# Interface mutations in a minibinder against a VOC family protein

Target, a VOC family protein from Actinomycetota: MAVRRIMPYHESLDFEATRTFYTRVLGLEEASFGGGYIGFGSGQAQVVFAPPGVEPVLPDMGVDVDSREAVDAAHSEAVRAGHEVIYGPVDEPWGVRRFFVRDPHGVVISVLAHD

Starting minibinder, 94 residues: SKKRLAAEIFREAARKFRELAKDAETDEEKMAVAKEVAREYVELLRENGIDPSDKSDRNLAFDVAVEKVREELGGKRRDVRILLAALEKALESQ

Modelled complex:
């Protein structure tokens, strides 16, 4: 399993203000993440912002892995080790397979792969 | 204004999606409806002078779509995500 990127997630109530800060202050490039999020990045570094109310629980971060099989392997290990699976695994109709898991520190992680 | 026009277009897109998808039983069926609606209403956006090939117009349209689709579909979280994914794709394909 190879991790492609790790992305902090946050909620934004004002996309224009978010765009202005991340592009002008931090010099990041605007990037599509999909499904109503906006993203900002440089290379594989990315931060993403969701509008309110579009996730069952908003994760603290996403871990983008290289295959659907890698998502399933991580899920199987999380279940075997007794970690809390909050959501999924599911194939989302917008082209990702993902599940949410709580780590030992209470951090909610979305483990996802794109088609 | 462009913002007001976009708001009306995406409000109608959300209503059309709800109507056409009311009998859909799977996410795949809903996504197929969402793609059709997105094509139709992004073309209407263009016909009304909001050009998705222009980054400023595309960002305005996307932000308005996020707002209006969430308003119209309410707490139907998955329906919101499905329609926004289709709209985002249609806006970016320009």
């Amino acid at each position: 399993m190879a991790v492609r990127r790790i992305m902090p997630y946050h909620e934004s109530l004002d996309f224009e203000a978010t765009r202005t800060f991340y592009t002008r202050v931090l010099g990041l490039e605007e990037a599509s993440f999909g499904g109503g999020y906006i993203g900002f990045g440089s290379g594989q570094a990315q931060v993403v912002f969701a509008p309110p109310g579009v996730e069952p629980v908003l994760p603290d971060m996403g871990v983008d892995v290289d295959s659907r099989e890698a998502v399933d392997a991580a899920h199987s290990e999380a279940v075997r080790a007794g970690h809390e699976v909050i959501y999924g695994p599911v194939d989302e109709p917008w082209g990702v397979r993902r599940f949410f898991v709580r780590d030992p520190h209470g951090v909610v992680i979305s483990v996802l792969a794109h088609d | 204004s462009k913002k007001r026009l976009a708001a009306e277009i995406f409000r109608e897109a959300a209503r059309k999606f709800r109507e056409l998808a009311k009998d859909a039983e799977t996410d795949e069926e809903k996504m197929a409806v969402a793609k059709e609606v997105a094509r139709e209403y992004v073309e209407l956006l263009r016909e009304n002078g909001i050009d998705p090939s222009d980054k400023s117009d595309r960002n305005l349209a996307f932000d308005v779509a996020v707002e209006k689709v969430r308003e119209e579909l309410g707490g139907k979280r998955r329906d919101v995500r499905i329609l926004l994914a289709a709209l985002e794709k249609a806006l970016e394909s320009q």

The site had two main parts. Binder helix 3 lay across a hydrophobic patch formed by target F15, I38 and P51, bordered by charged R19 and E30. Binder helix 4 ran along the target loops carrying G34 to G36, V54 to P56, and P93 and W94. All structures and binding outcomes were computed, and none was measured. Mutations refer to the binder, and each variant was compared with the parent sequence, the best design at that point.

## 1. F62W

The predicted binding outlook for F62W was strongly negative. On binder helix 3, F62 had rested against target F15, G36 and I38; with tryptophan, the binder could not be placed reliably. The larger ring probably did not fit this patch, and F62 was retained.

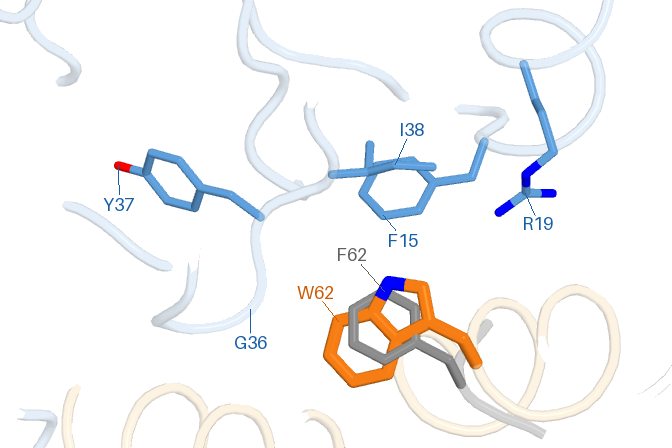
F62W beside target F15, G36 and I38, with the old side chain gray, the new one orange and target residues blue. Throughout, dashed lines are the polar contacts of just the one model drawn; only those that persist from model to model count as bonds in the text.

## 2. D27E and R81Q

For the D27E/R81Q variant, the predicted strength of binding grew. On binder helix 4, Q81 kept a hydrogen bond to the target G35 backbone and replaced arginine's salt bridge to target E55 with a hydrogen bond. Removing a positive charge near target R98 may have helped, although neither mutation was tested alone. On helix 2, binder E27 left target P93 and lay near the like-charged target E92. Both mutations were carried forward.

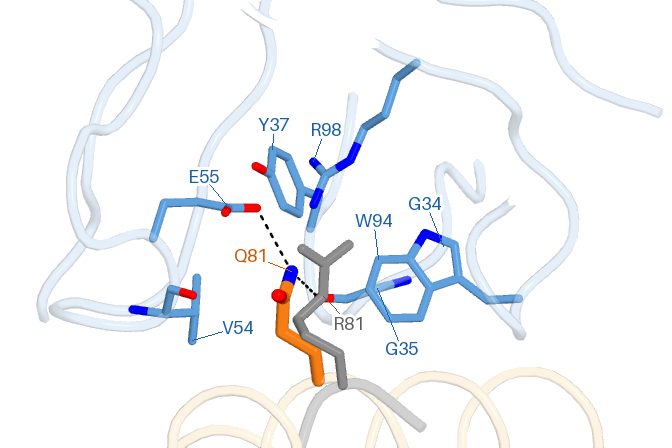
R81Q among target G35, V54, E55, W94 and R98.

## 3. A85S

Owing to A85S, the modelled complex strengthened. Serine preserved this helix 4 position's contact with target W94 and added a hydrogen bond to the target G35 backbone. Glycine leaves its backbone accessible, which plausibly suited a small hydroxyl. A85S joined the parent sequence.

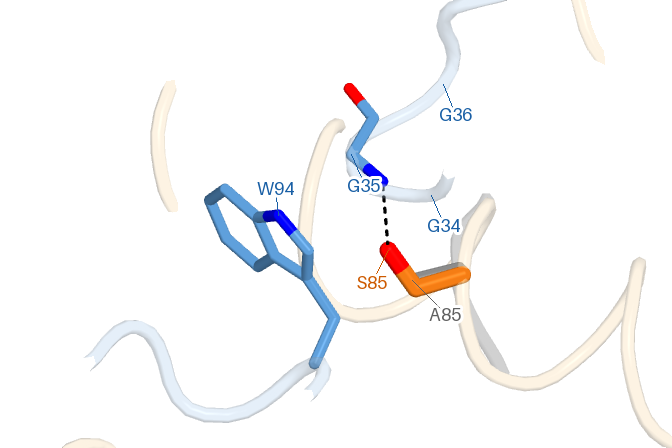
A85S beside target G34, G35, G36 and W94.

## 4. M31L and D63H

With M31L and D63H, the computed outlook was strongly negative. On binder helix 3, H63 hydrogen-bonded to target E16 and E30 but gave up aspartate's salt bridge to target R19. On helix 2, binder L31 touched target P93 but no longer W94. Either loss could have mattered, and neither mutation was kept.

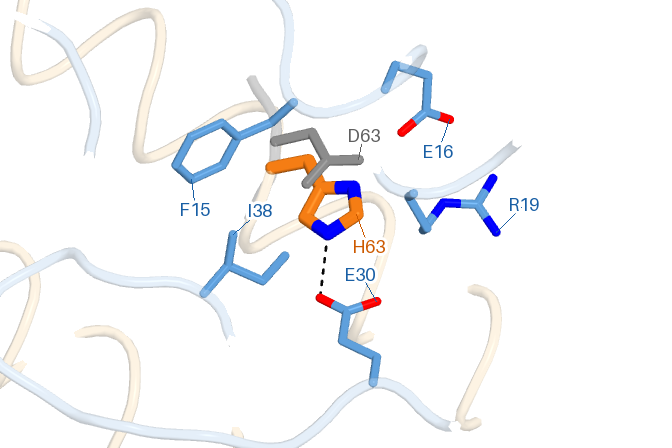
D63H near target F15, E16, R19 and E30.

## 5. D63R and Q81N

For the D63R/Q81N variant, predicted binding shrank sharply. No dependable bound arrangement emerged, and the pair was discarded. Arginine would be expected to repel target R19, while the shorter asparagine might not span target G35 and E55 as glutamine had.

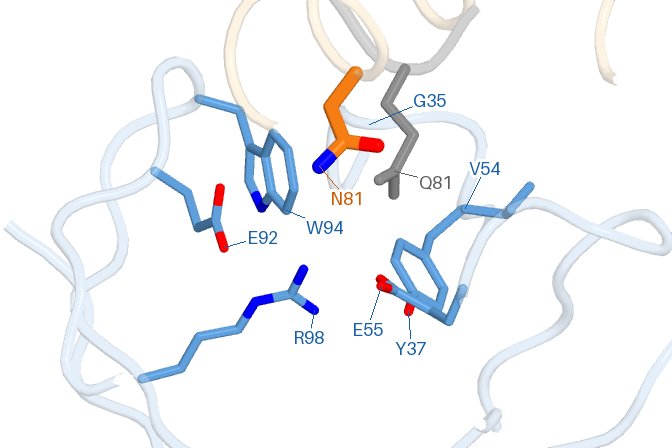
Q81N near target G35, V54, E55 and W94.

## 6. M31L and K55E

Owing to M31L and K55E, the modelled complex weakened greatly. Binder L31 again lost target W94, and the charge reversal on helix 3 removed the salt bridge to target E30. Binder N59 also lost its hydrogen bond to that glutamate. Poorer packing, repulsion or both may have contributed, and the parent sequence stood.

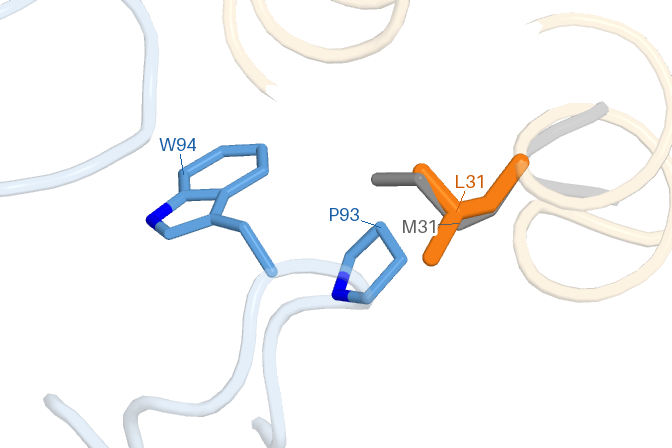
M31L beside target P93 and W94.

## 7. D63Y

The predicted outlook for D63Y was strongly negative. Tyrosine lay against target R19 and I38 without a salt bridge, while binder N59 lost its hydrogen bond to target R19 and binder F62 lost contact with target F15. Consistent with the histidine and arginine variants, this single mutation suggested that a compact acid suited the position. D63 stayed.

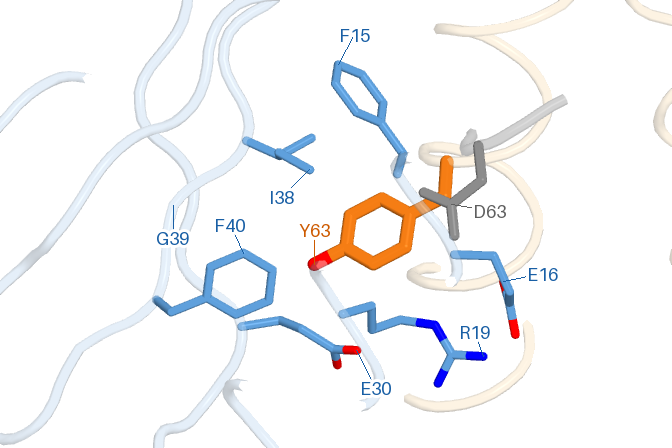
D63Y near target F15, R19 and I38.

## 8. R77M and Q81W

For the R77M/Q81W variant, expected binding fell steeply. On binder helix 4, M77 kept contact with target V54 but lost P56. Binder W81 reached target Y87 and P93 and bonded to the V54 backbone, but forfeited hydrogen bonds to target G35 and E55. The new contacts apparently did not compensate, and both mutations were dropped.

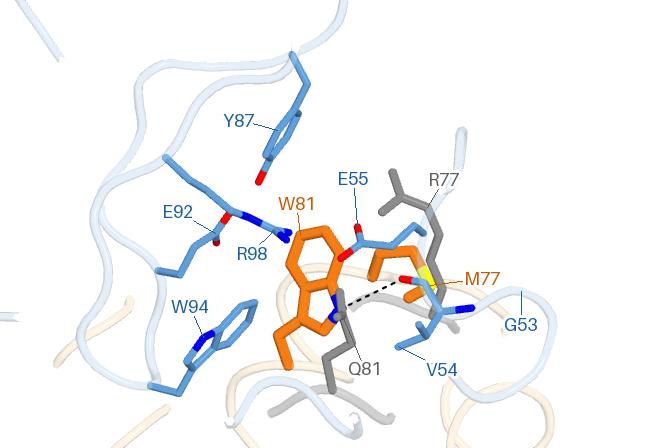
Q81W and R77M among target V54, E55, Y87 and W94.

## 9. N59Y and I82V

Owing to N59Y and I82V, the modelled complex weakened. Binder Y59, on helix 3, leaned against target R19 and E30 without asparagine's hydrogen bonds, and binder K55 lost its salt bridge. The shorter binder V82, on helix 4, only grazed target P93 and lost W94. The effects could not be separated, and neither mutation was adopted.

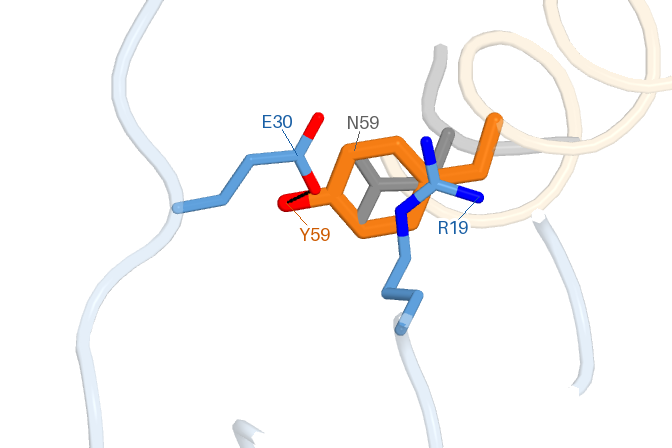
N59Y beside target R19 and E30.

## 10. V66A and E92R

With V66A and E92R, the predicted outlook was positive. Binder A66, on helix 3, kept target F15 but released P51, while binder L84 gained contact with target P51 and binder F62 regained target I38. The smaller side chain may have let these residues settle closer. On helix 4, binder R92 touched target S32 without the former hydrogen bond, and elsewhere binder K55 lost its salt bridge. Both mutations entered the parent sequence, their separate contributions unknown.

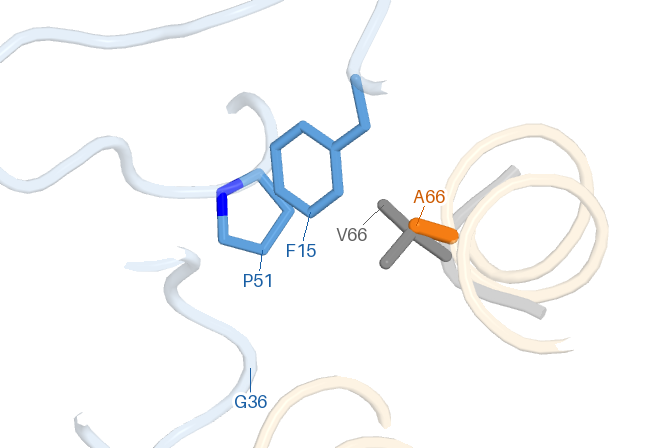
V66A near target F15, G36 and P51.

## 11. K3R and R70S

For the K3R/R70S variant, predicted binding persisted at about the same strength. On binder helix 1, R3 preserved lysine's salt bridge to target E16. On helix 3, binder S70 lost contact with target P52, suggesting that this contact contributed little. The parent sequence was retained.

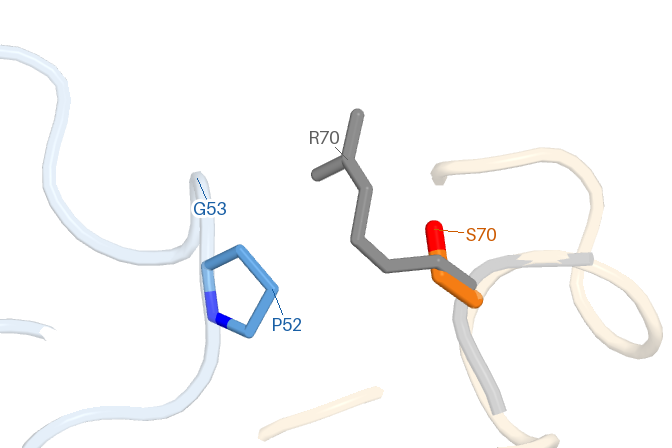
R70S near target P52 and G53.

## 12. K16E

After K16E, the modelled complex held about as well as before. Neither side chain at this helix 1 position engaged the target consistently, which probably explained the tolerance of a charge reversal. The mutation was not carried forward.

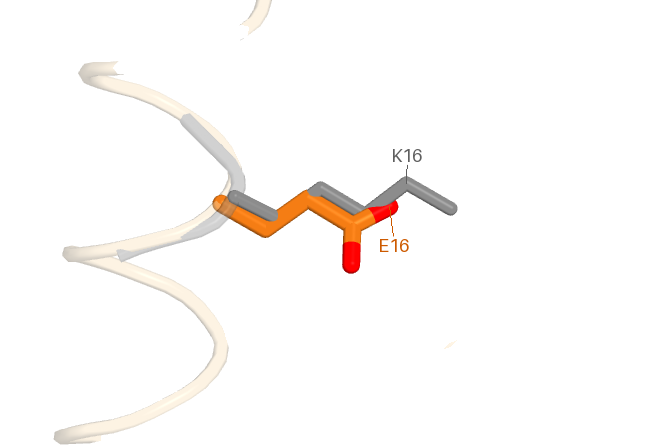
K16E, with no target residue close enough to be drawn.

## 13. D23E and S56D

The computed outlook for D23E with S56D was neutral. These positions, on binder helices 1 and 3, made no lasting target contact before or after. Binder K3 lost its salt bridge to target E16, apparently at little cost. Neither mutation was kept.

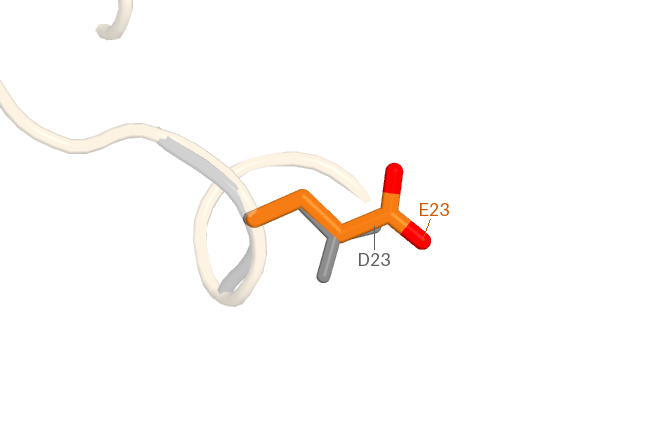
D23E, with no target residue near enough to appear.

## 14. V80R and Q81M

For the V80R/Q81M variant, predicted binding shrank greatly. On binder helix 4, R80 traded packing against target V54 for a hydrogen bond to the target G53 backbone. Binder M81 kept glutamine's neighbours but lost its hydrogen bonds to target G35 and E55. This suggested a role for the amide, although V80R may have shared responsibility. Both were discarded.

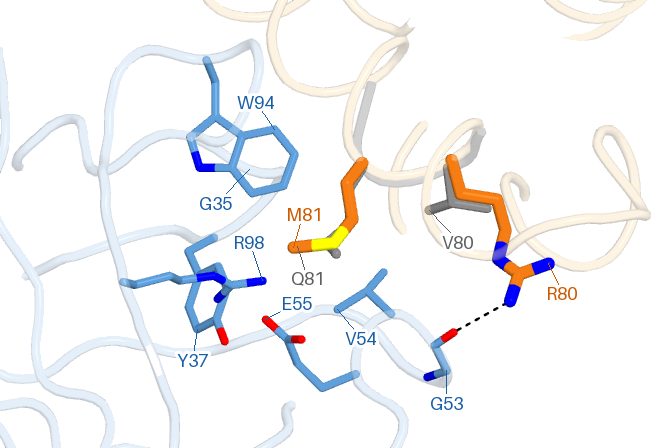
Q81M and V80R among target G35, G53, V54, E55 and W94.

## 15. R78E and S85A

Owing to R78E and S85A, the modelled complex weakened markedly. On binder helix 4, R78E removed a salt bridge to target E92, a hydrogen bond to target Y87 and packing against target W94. S85A undid the earlier favorable mutation, erasing its bond to target G35. Both probably contributed, and the parent sequence stood.

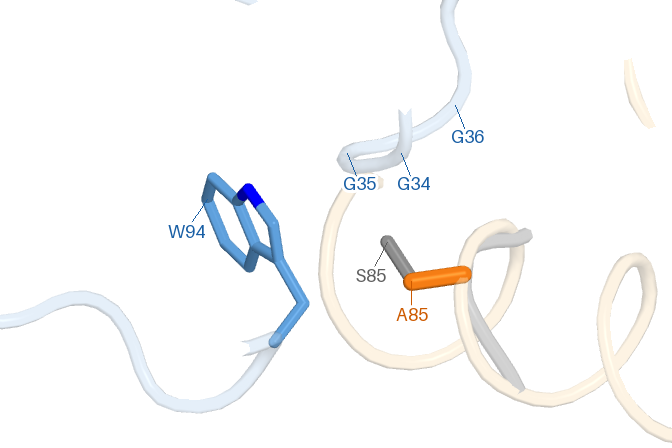
S85A beside target G35 and W94.

## 16. R70H and E88R

With R70H and E88R, the predicted outlook was strongly negative. Binder H70 still touched target P52, but the binder sat differently. On helix 4, binder E88 had hydrogen-bonded to target S32; arginine instead met target V54 and W94, close to the like-charged R98. The rearrangement obscured the cause, and neither mutation was retained.

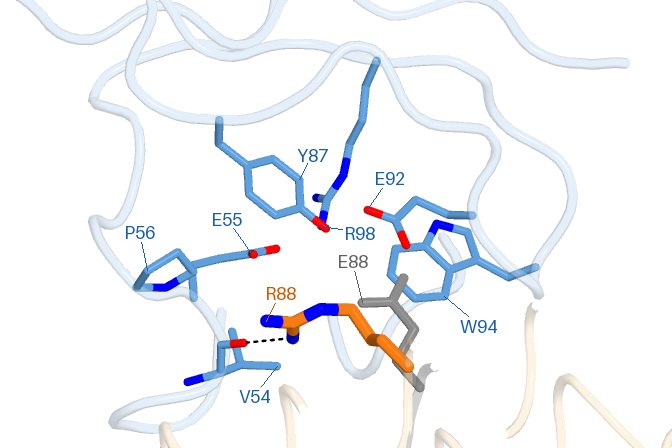
E88R near target V54, W94 and R98, with the old binder laid onto the new pose.

## Final design and target preferences

The best design carried D27E, V66A, R81Q, A85S and E92R. It was predicted to bind far better than the start, with a confidently modelled interface.

Final sequence: SKKRLAAEIFREAARKFRELAKDAETEEEKMAVAKEVAREYVELLRENGIDPSDKSDRNLAFDVAAEKVREELGGKRRDVQILLSALEKALRSQ

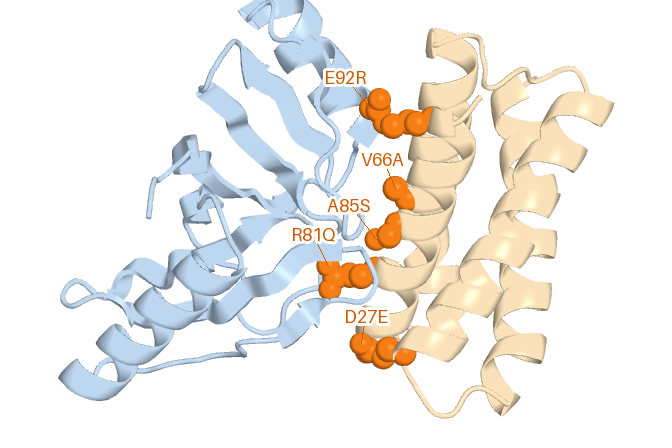
The final complex, with the target pale blue, the binder pale orange and side chains that differ from the start as orange spheres.

On binder helix 3, the predictions favored phenylalanine at 62 and a small residue at 66 against target F15, aspartate at 63 opposite target R19, and asparagine at 59 bridging target R19 and E30. On helix 4, they favored neutral hydrogen-bonding side chains, Q81 and S85, facing the target G35 backbone, and arginine at 78 for target Y87 and E92. Hydrophobic binder M31 and I82 covered target P93 and W94. Evidence was clearest for binder positions 62, 63 and 85, which were mutated alone.

The predictions disfavored a larger ring at binder position 62 and loss of the acid at 63. Paired mutations also argued against replacing Q81, shortening the reach of M31, or reversing the charge at binder positions 55, 78 and 88.